The target is a bacterial DUF309 domain-containing protein, and the sequence used here may represent a single domain of it. The site is a largely helical surface, where nonpolar side chains lie among polar and charged ones, bordered by loops that carry arginines. The binder is a nanobody (VHH) of 124 residues.

Target sequence: MSTSLDDAIAAFNRGEYFDAAELFERSVAAIDPELKDLAGALNRIAAAMHLRFERGGRQATINLLSQAMLTLDDMKPAKGGIDTERLFDEIYAFTEEVRAVPRDERSGLKHRARIFLERRRAPKINRAK

Starting nanobody sequence: ELQLVESGGGLVQAGGSLTVSCAASGRLIVFFALGWSRQAPGKERELVAGIDSDGRTNYADSVKGRFTISRDNAKNTLYLQMNSLKPEDTAMYYCAASFRDSDDPLSLADVNYWGQGTQVTVSG

Every structure and binding outcome described here is predicted by computation, not measured. Residues are numbered sequentially along each chain, without an antibody numbering scheme. Each trial alters the parent sequence, meaning the best design so far, and is compared with it.

Trial 1 applies L28D/V30G/F31Q/R56Y to the starting nanobody. In CDR1, Leu28 rests against the target's Met69, Leu70 and Tyr92, Val30 against its Arg99, and Phe31 among its Ile62, Met69, Tyr92, Thr95, Glu96 and Arg99. Arg56 in CDR2 lies against the similarly charged target Arg103. Predicted binding is much weaker, and the variant has no reliable placement on the target. Putting polar groups in place of the nonpolar contacts of CDR1 is a likely cause, although the four changes cannot be separated.

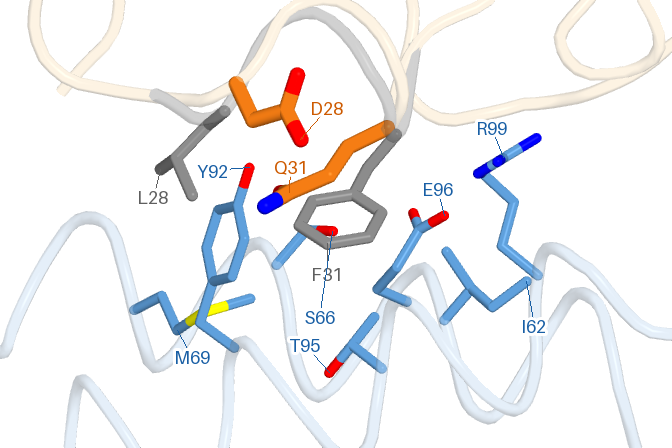
F31Q and L28D overlaid on the parent's pose near target Ile62, Met69 and Tyr92, with old side chains in gray, new ones in orange and target residues in blue. Throughout, dashed lines are the polar contacts of just the one model drawn; the text counts only contacts that most of the models share.

Trial 2 makes the single change L28V, shortening the CDR1 side chain that touches target Met69, Leu70 and Tyr92. The calculation favors this variant, which becomes the parent sequence. Val28 keeps the contacts with Met69 and Leu70, gives up Tyr92 and reaches target Ser66 and Phe88, while binder Val30 loses its contact with target Arg99. A compact nonpolar side chain probably settles more comfortably against these helices.

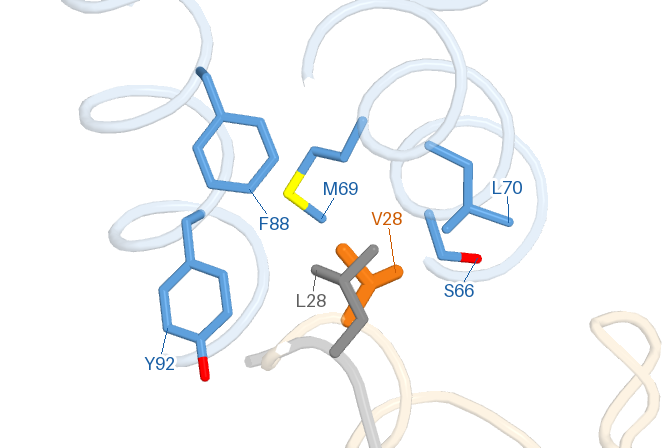
L28V with target Ser66, Met69, Leu70, Phe88 and Tyr92.

Trial 3 combines R27K/F31N/S53T/Y113I. In CDR1, Arg27 lies against target Tyr92 and shares a backbone hydrogen bond with it, and Phe31 occupies the patch around target Ile62, Met69 and Tyr92. Ser53 in CDR2 has a backbone hydrogen bond with target Arg99, and Tyr113 in CDR3 touches target Leu70. By the model, the variant is far less likely to bind. No dependable complex emerges. Loss of the Phe31 ring is a plausible contributor, but this trial does not isolate it.

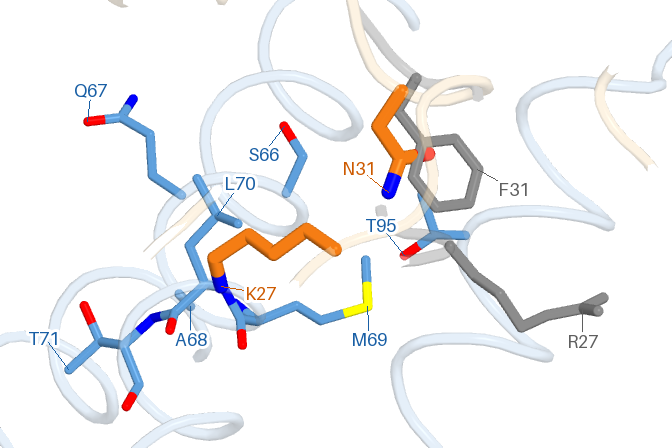
F31N and R27K overlaid on the parent's pose, with target Ser66, Met69, Leu70 and Thr95.

Trial 4 introduces V28N/R56A/F99M/D101N. Val28 contacts target Ser66, Met69, Leu70 and Phe88, and Arg56 sits near target Arg103. In CDR3, Phe99 touches target Gln67 and Asp101 has a backbone hydrogen bond with target Gln59. The set is strongly disfavored by the calculation, and its position on the target is uncertain. A polar amide at position 28 may suit its mostly nonpolar surroundings poorly, though the other changes could also be responsible.

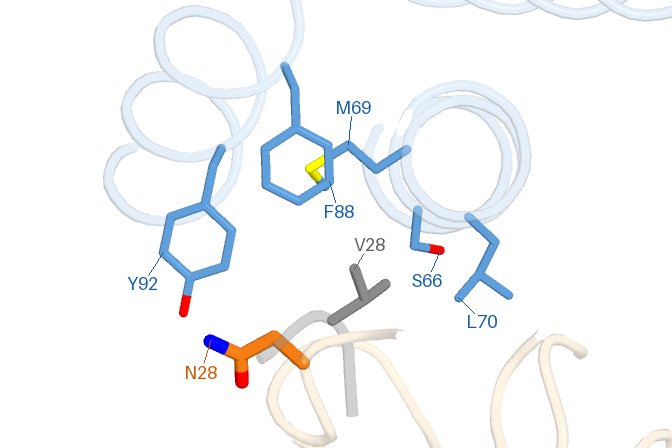
V28N overlaid on the parent's pose, with target Ser66, Met69, Leu70 and Phe88.

Trial 5, V28I, adds one carbon to the side chain facing target Ser66, Met69, Leu70 and Phe88. Predicted binding is weaker, so valine stays. Ile28 retains Met69, Leu70 and Phe88 but exchanges Ser66 for target Tyr92, and binder Phe99 replaces binder Phe32 against Leu70. Both leucine and isoleucine reach Tyr92 and miss Ser66, which suggests that their extra bulk seats the loop less well.

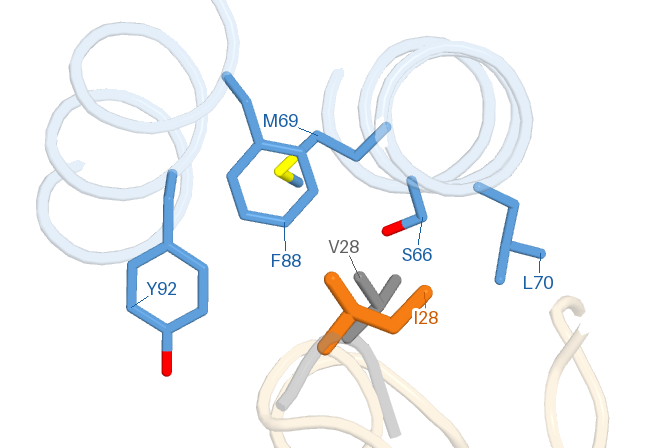
V28I with target Ser66, Met69, Leu70, Phe88 and Tyr92.

Trial 6 makes P105L in CDR3, where the proline has no consistent contact with the target. The variant is more likely to bind, by the model, and the change is carried forward. Leu105 has no consistent contact either. Elsewhere, binder Leu2 now touches target Leu70 and binder Phe99 touches target Asn63, while the binder's Phe32, Asp54 and Asp101 lose their links to target Leu70, Arg58 and Gln59, respectively. Removing the proline's backbone constraint may let CDR3 rearrange, but the contacts offer no direct explanation.

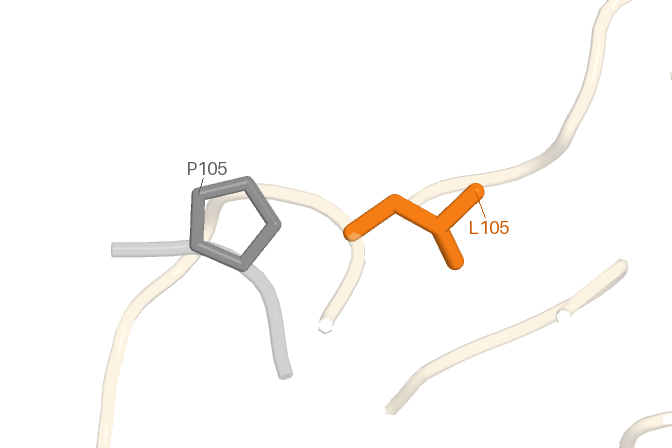
P105L, with no target residue near enough to be drawn.

Trial 7 tests S53Q at the CDR2 serine that shares a backbone hydrogen bond with target Arg99. The calculation strongly disfavors it. Gln53 keeps that bond, but contacts shift elsewhere. The binder's Glu1, Arg27 and Val28 lose interactions with target Asp74, Tyr92 and Ser66, respectively, and Arg27 approaches the positive charge of target Lys76. Binder Val30 gains a contact with target Arg99, as does binder Asp101 with target Gln59. The longer side chain may be hard to accommodate without disturbing the fit.

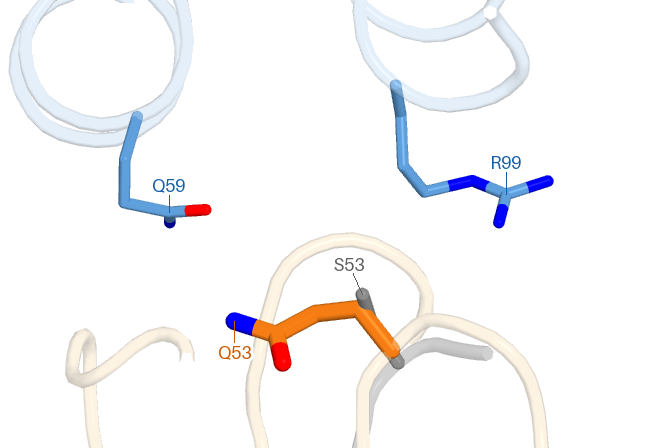
S53Q with target Gln59 and Arg99.

Trial 8 combines F32A/R100N/S102T/V111I. Phe32 in CDR1 only grazes target Leu70, and the three CDR3 residues make no persistent contact with the target. Predicted binding is stronger, and all four changes enter the parent sequence. Of the new residues, only Asn100 engages the target, through a hydrogen bond to Gln67. Binder Phe99 trades its packing against target Asn63 and Gln67 for contact with Ser66 and a backbone hydrogen bond with Gln67. Binder Asp54 switches a salt bridge from target Arg99 to Arg58. The new hydrogen bonds may help, as may shedding a positive charge near an arginine-rich site, but the gain belongs to the set as a whole.

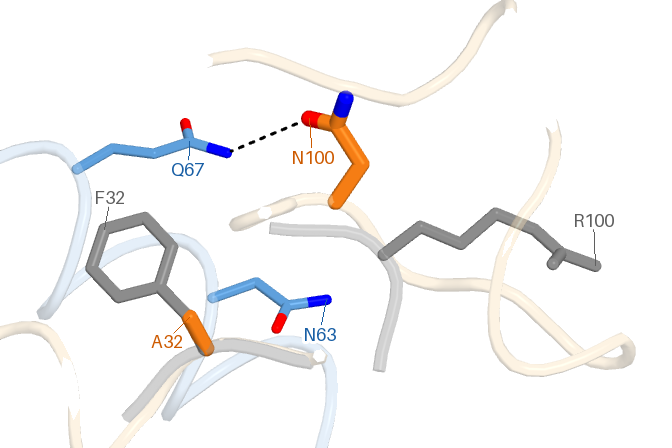
R100N and F32A, with the earlier binder overlaid on the new pose beside target Asn63 and Gln67.

Trial 9 applies V30K/F31S/R56Q/N100Q. In the parent sequence, Val30 touches target Tyr92, Phe31 occupies the patch around target Ile62 and Met69, Arg56 lies against target Arg103, and Asn100 bonds to target Gln67. By the model, this variant is much less likely to bind, and its contacts cannot be assigned with confidence. Serine offers little of the ring's packing surface and lysine brings positive charge near target Arg99, so either could contribute.

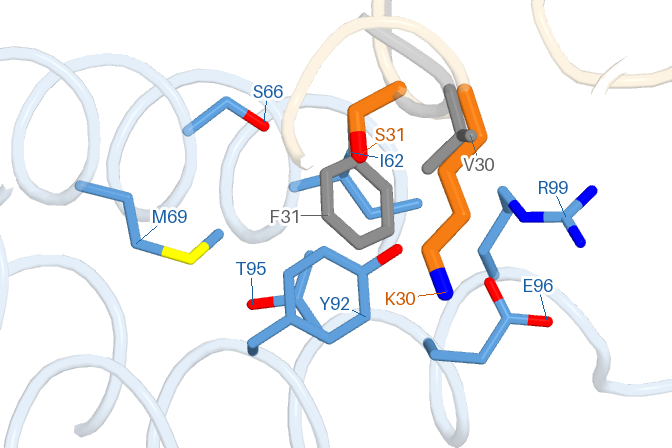
F31S and V30K overlaid on the parent's pose, with target Ile62, Met69, Tyr92 and Arg99.

Trial 10, V28T, swaps a methyl group for a hydroxyl where the binder meets target Ser66, Met69, Leu70 and Phe88. Predicted binding is far weaker, with no well-defined complex. Since threonine and valine have nearly the same shape, polarity is the likely problem: the hydroxyl would have to give up water to sit among mostly nonpolar neighbors.

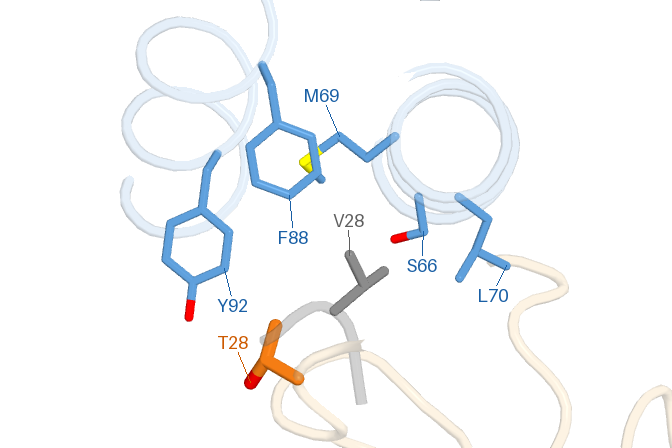
V28T overlaid on the parent's pose, with target Ser66, Met69, Leu70 and Phe88.

Trial 11 makes N100G, removing the CDR3 side chain that forms a hydrogen bond with target Gln67. The change is disfavored by the calculation. Gly100 instead makes a backbone hydrogen bond with target Asn63. That bond apparently does not make up for the one lost, and glycine may also leave the loop more flexible.

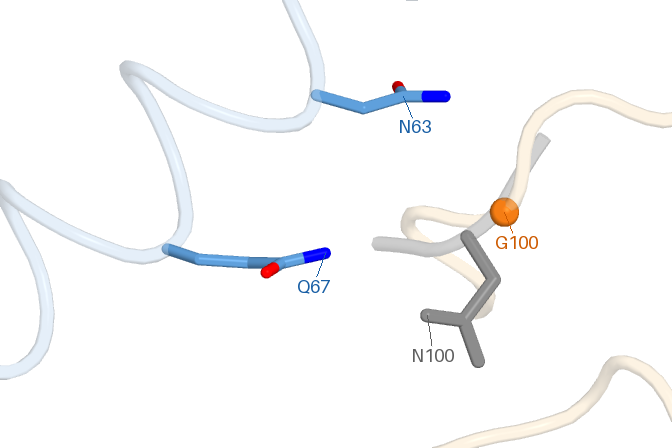
N100G with target Asn63 and Gln67.

Trial 12 tests F31T, replacing the ring that lies among target Ile62, Met69, Tyr92, Thr95, Glu96 and Arg99. The model finds the variant far less likely to bind and cannot place it reliably. Here the effect belongs to position 31 alone. A small, partly polar side chain probably cannot span the surface that phenylalanine covers.

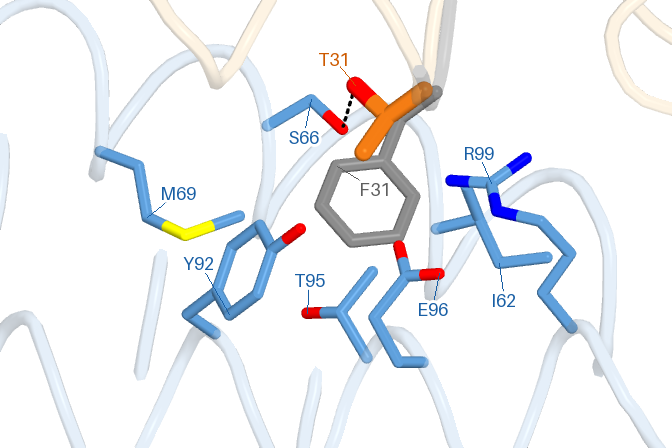
F31T with target Ile62, Met69, Tyr92, Thr95, Glu96 and Arg99.

Trial 13 introduces R27G/F31L/D54E/F99V. Arg27 forms a salt bridge with target Asp89 and, like Phe31, rests against target Tyr92. Asp54 pairs with target Arg58, Arg103 and Arg106, while Phe99 touches target Ser66 and Leu70 and has a backbone hydrogen bond with Gln67. Predicted binding becomes much weaker, and no trustworthy arrangement is found. Losing two aromatic rings and the Arg27 side chain together may remove too much of the interface, even though leucine and valine are still nonpolar.

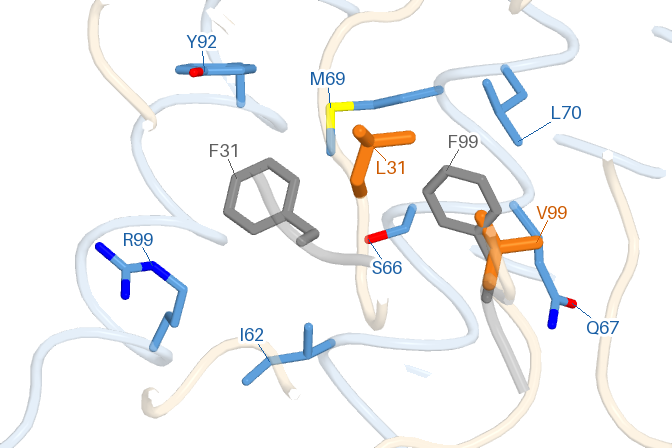
F99V and F31L overlaid on the parent's pose, with target Ile62, Ser66, Gln67, Leu70 and Tyr92.

Trial 14, D54W, replaces the CDR2 aspartate that forms salt bridges with target Arg58, Arg103 and Arg106. The variant is less likely to bind, by the model. Trp54 lies against target Arg99 and Arg106, and the salt bridges are gone. An aromatic ring can pack well with arginine, but a negative charge appears to suit this basic cluster better.

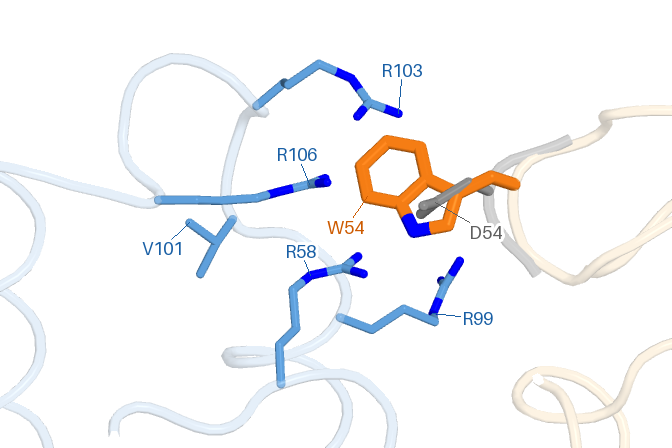
D54W with target Arg58, Arg99, Arg103 and Arg106.

Trial 15 combines V30L/D54Y/F99Y/N100L. Val30 touches target Tyr92, Asp54 pairs with the target's loop arginines, and Phe99 and Asn100 together engage target Ser66, Gln67 and Leu70. The calculation heavily disfavors the combination and leaves the binding geometry unresolved. Neither the aspartate's salt bridges nor the asparagine's side-chain hydrogen bond can survive, which may account for part of the result. Added bulk at positions 30 and 99 could also matter.

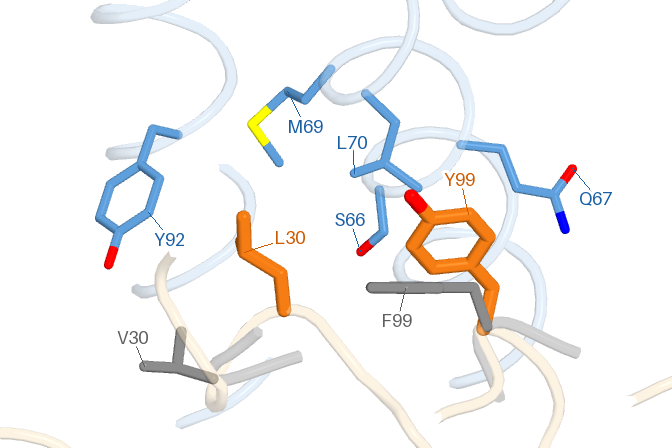
F99Y and V30L overlaid on the parent's pose, with target Ser66, Gln67, Leu70 and Tyr92.

Trial 16 makes S53Q in a parent sequence that now includes F32A/R100N/S102T/V111I, where Ser53 still has its backbone hydrogen bond with target Arg99. Predicted binding is weaker. This time the bond is lost, and Gln53 only brushes target Gln59, Asn63 and Arg99. The contacts differ from those in trial 7, but both results suggest that a small residue fits better here.

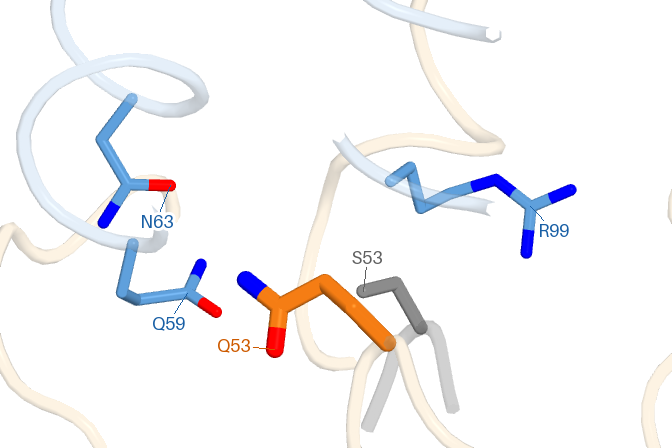
S53Q with target Gln59, Asn63 and Arg99.

Trial 17, F31Y, adds a hydroxyl to the ring surrounded by target Ile62, Met69, Tyr92, Thr95, Glu96 and Arg99. It is strongly disfavored by the calculation. Tyr31 keeps all those neighbors, reaches target Ser66 and forms a hydrogen bond with Glu96, so the contacts alone do not explain the outcome. Crowding, or the cost of burying the hydroxyl, may outweigh the new bond.

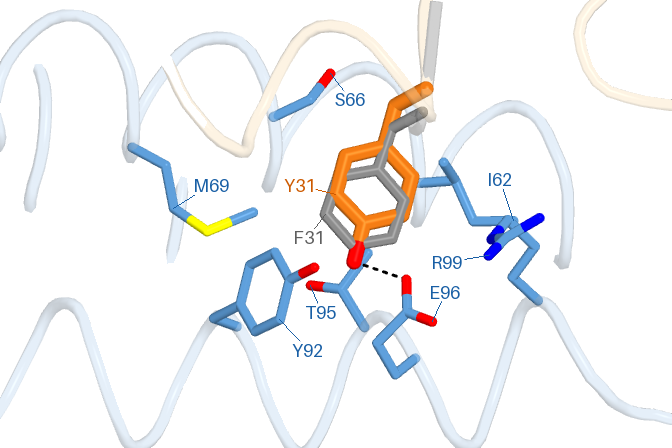
F31Y with target Ile62, Ser66, Met69, Tyr92 and Glu96.

Trial 18 tests Y113W at the CDR3 tyrosine that rests against target Leu70. By the model, the variant is less likely to bind, and tyrosine is retained. Trp113 touches the same leucine and finds no new partner. The larger ring may fit less easily, but the contacts give no clear reason.

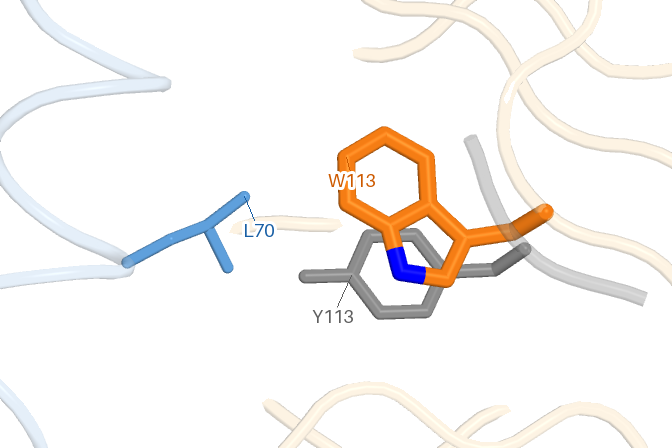
Y113W with target Leu70.

The best design overall is the parent sequence established in trial 8, which carries L28V/F32A/R100N/S102T/P105L/V111I. Its predicted binding is much stronger than that of the starting nanobody, and its interface is modelled with moderate confidence.

Final nanobody sequence: ELQLVESGGGLVQAGGSLTVSCAASGRVIVFAALGWSRQAPGKERELVAGIDSDGRTNYADSVKGRFTISRDNAKNTLYLQMNSLKPEDTAMYYCAASFNDTDDLLSLADINYWGQGTQVTVSG

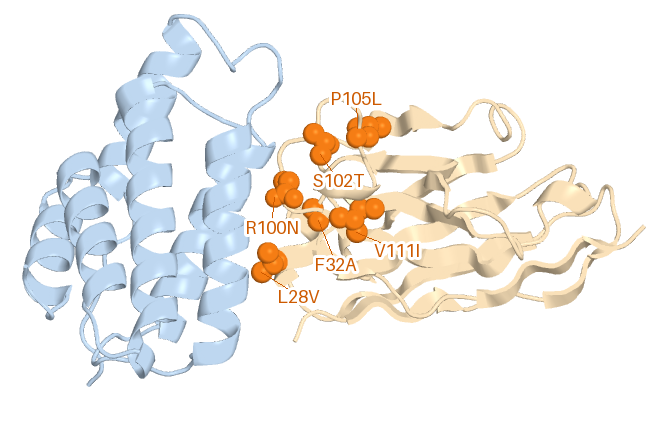
The whole final complex, with the target in pale blue, the binder in pale orange and the side chains that differ from the start as orange spheres.

Against this target, the predictions favor a closely fitted, nonpolar CDR1 at the center of the interface. Binder position 31 does best with phenylalanine, set among target Ile62, Met69, Tyr92 and their neighbors, and position 28 with a compact valine against target Ser66, Met69, Leu70 and Phe88. Around this core, the model prefers a small serine at 53 beside target Arg99, a negatively charged aspartate at 54 facing target Arg58, Arg103 and Arg106, a hydrogen-bonding asparagine at 100 for target Gln67, and tyrosine over tryptophan at 113. Binder Arg27, Val30 and Phe99 also contact the target, though none is tested alone, and the preference for leucine over proline at 105 shows that a residue outside the contact surface can matter. The predictions argue most strongly against polar groups at 28 or 31, even a single hydroxyl. They also discourage extra bulk at 28, 53 or 113, and giving up the charge at 54 or the amide at 100.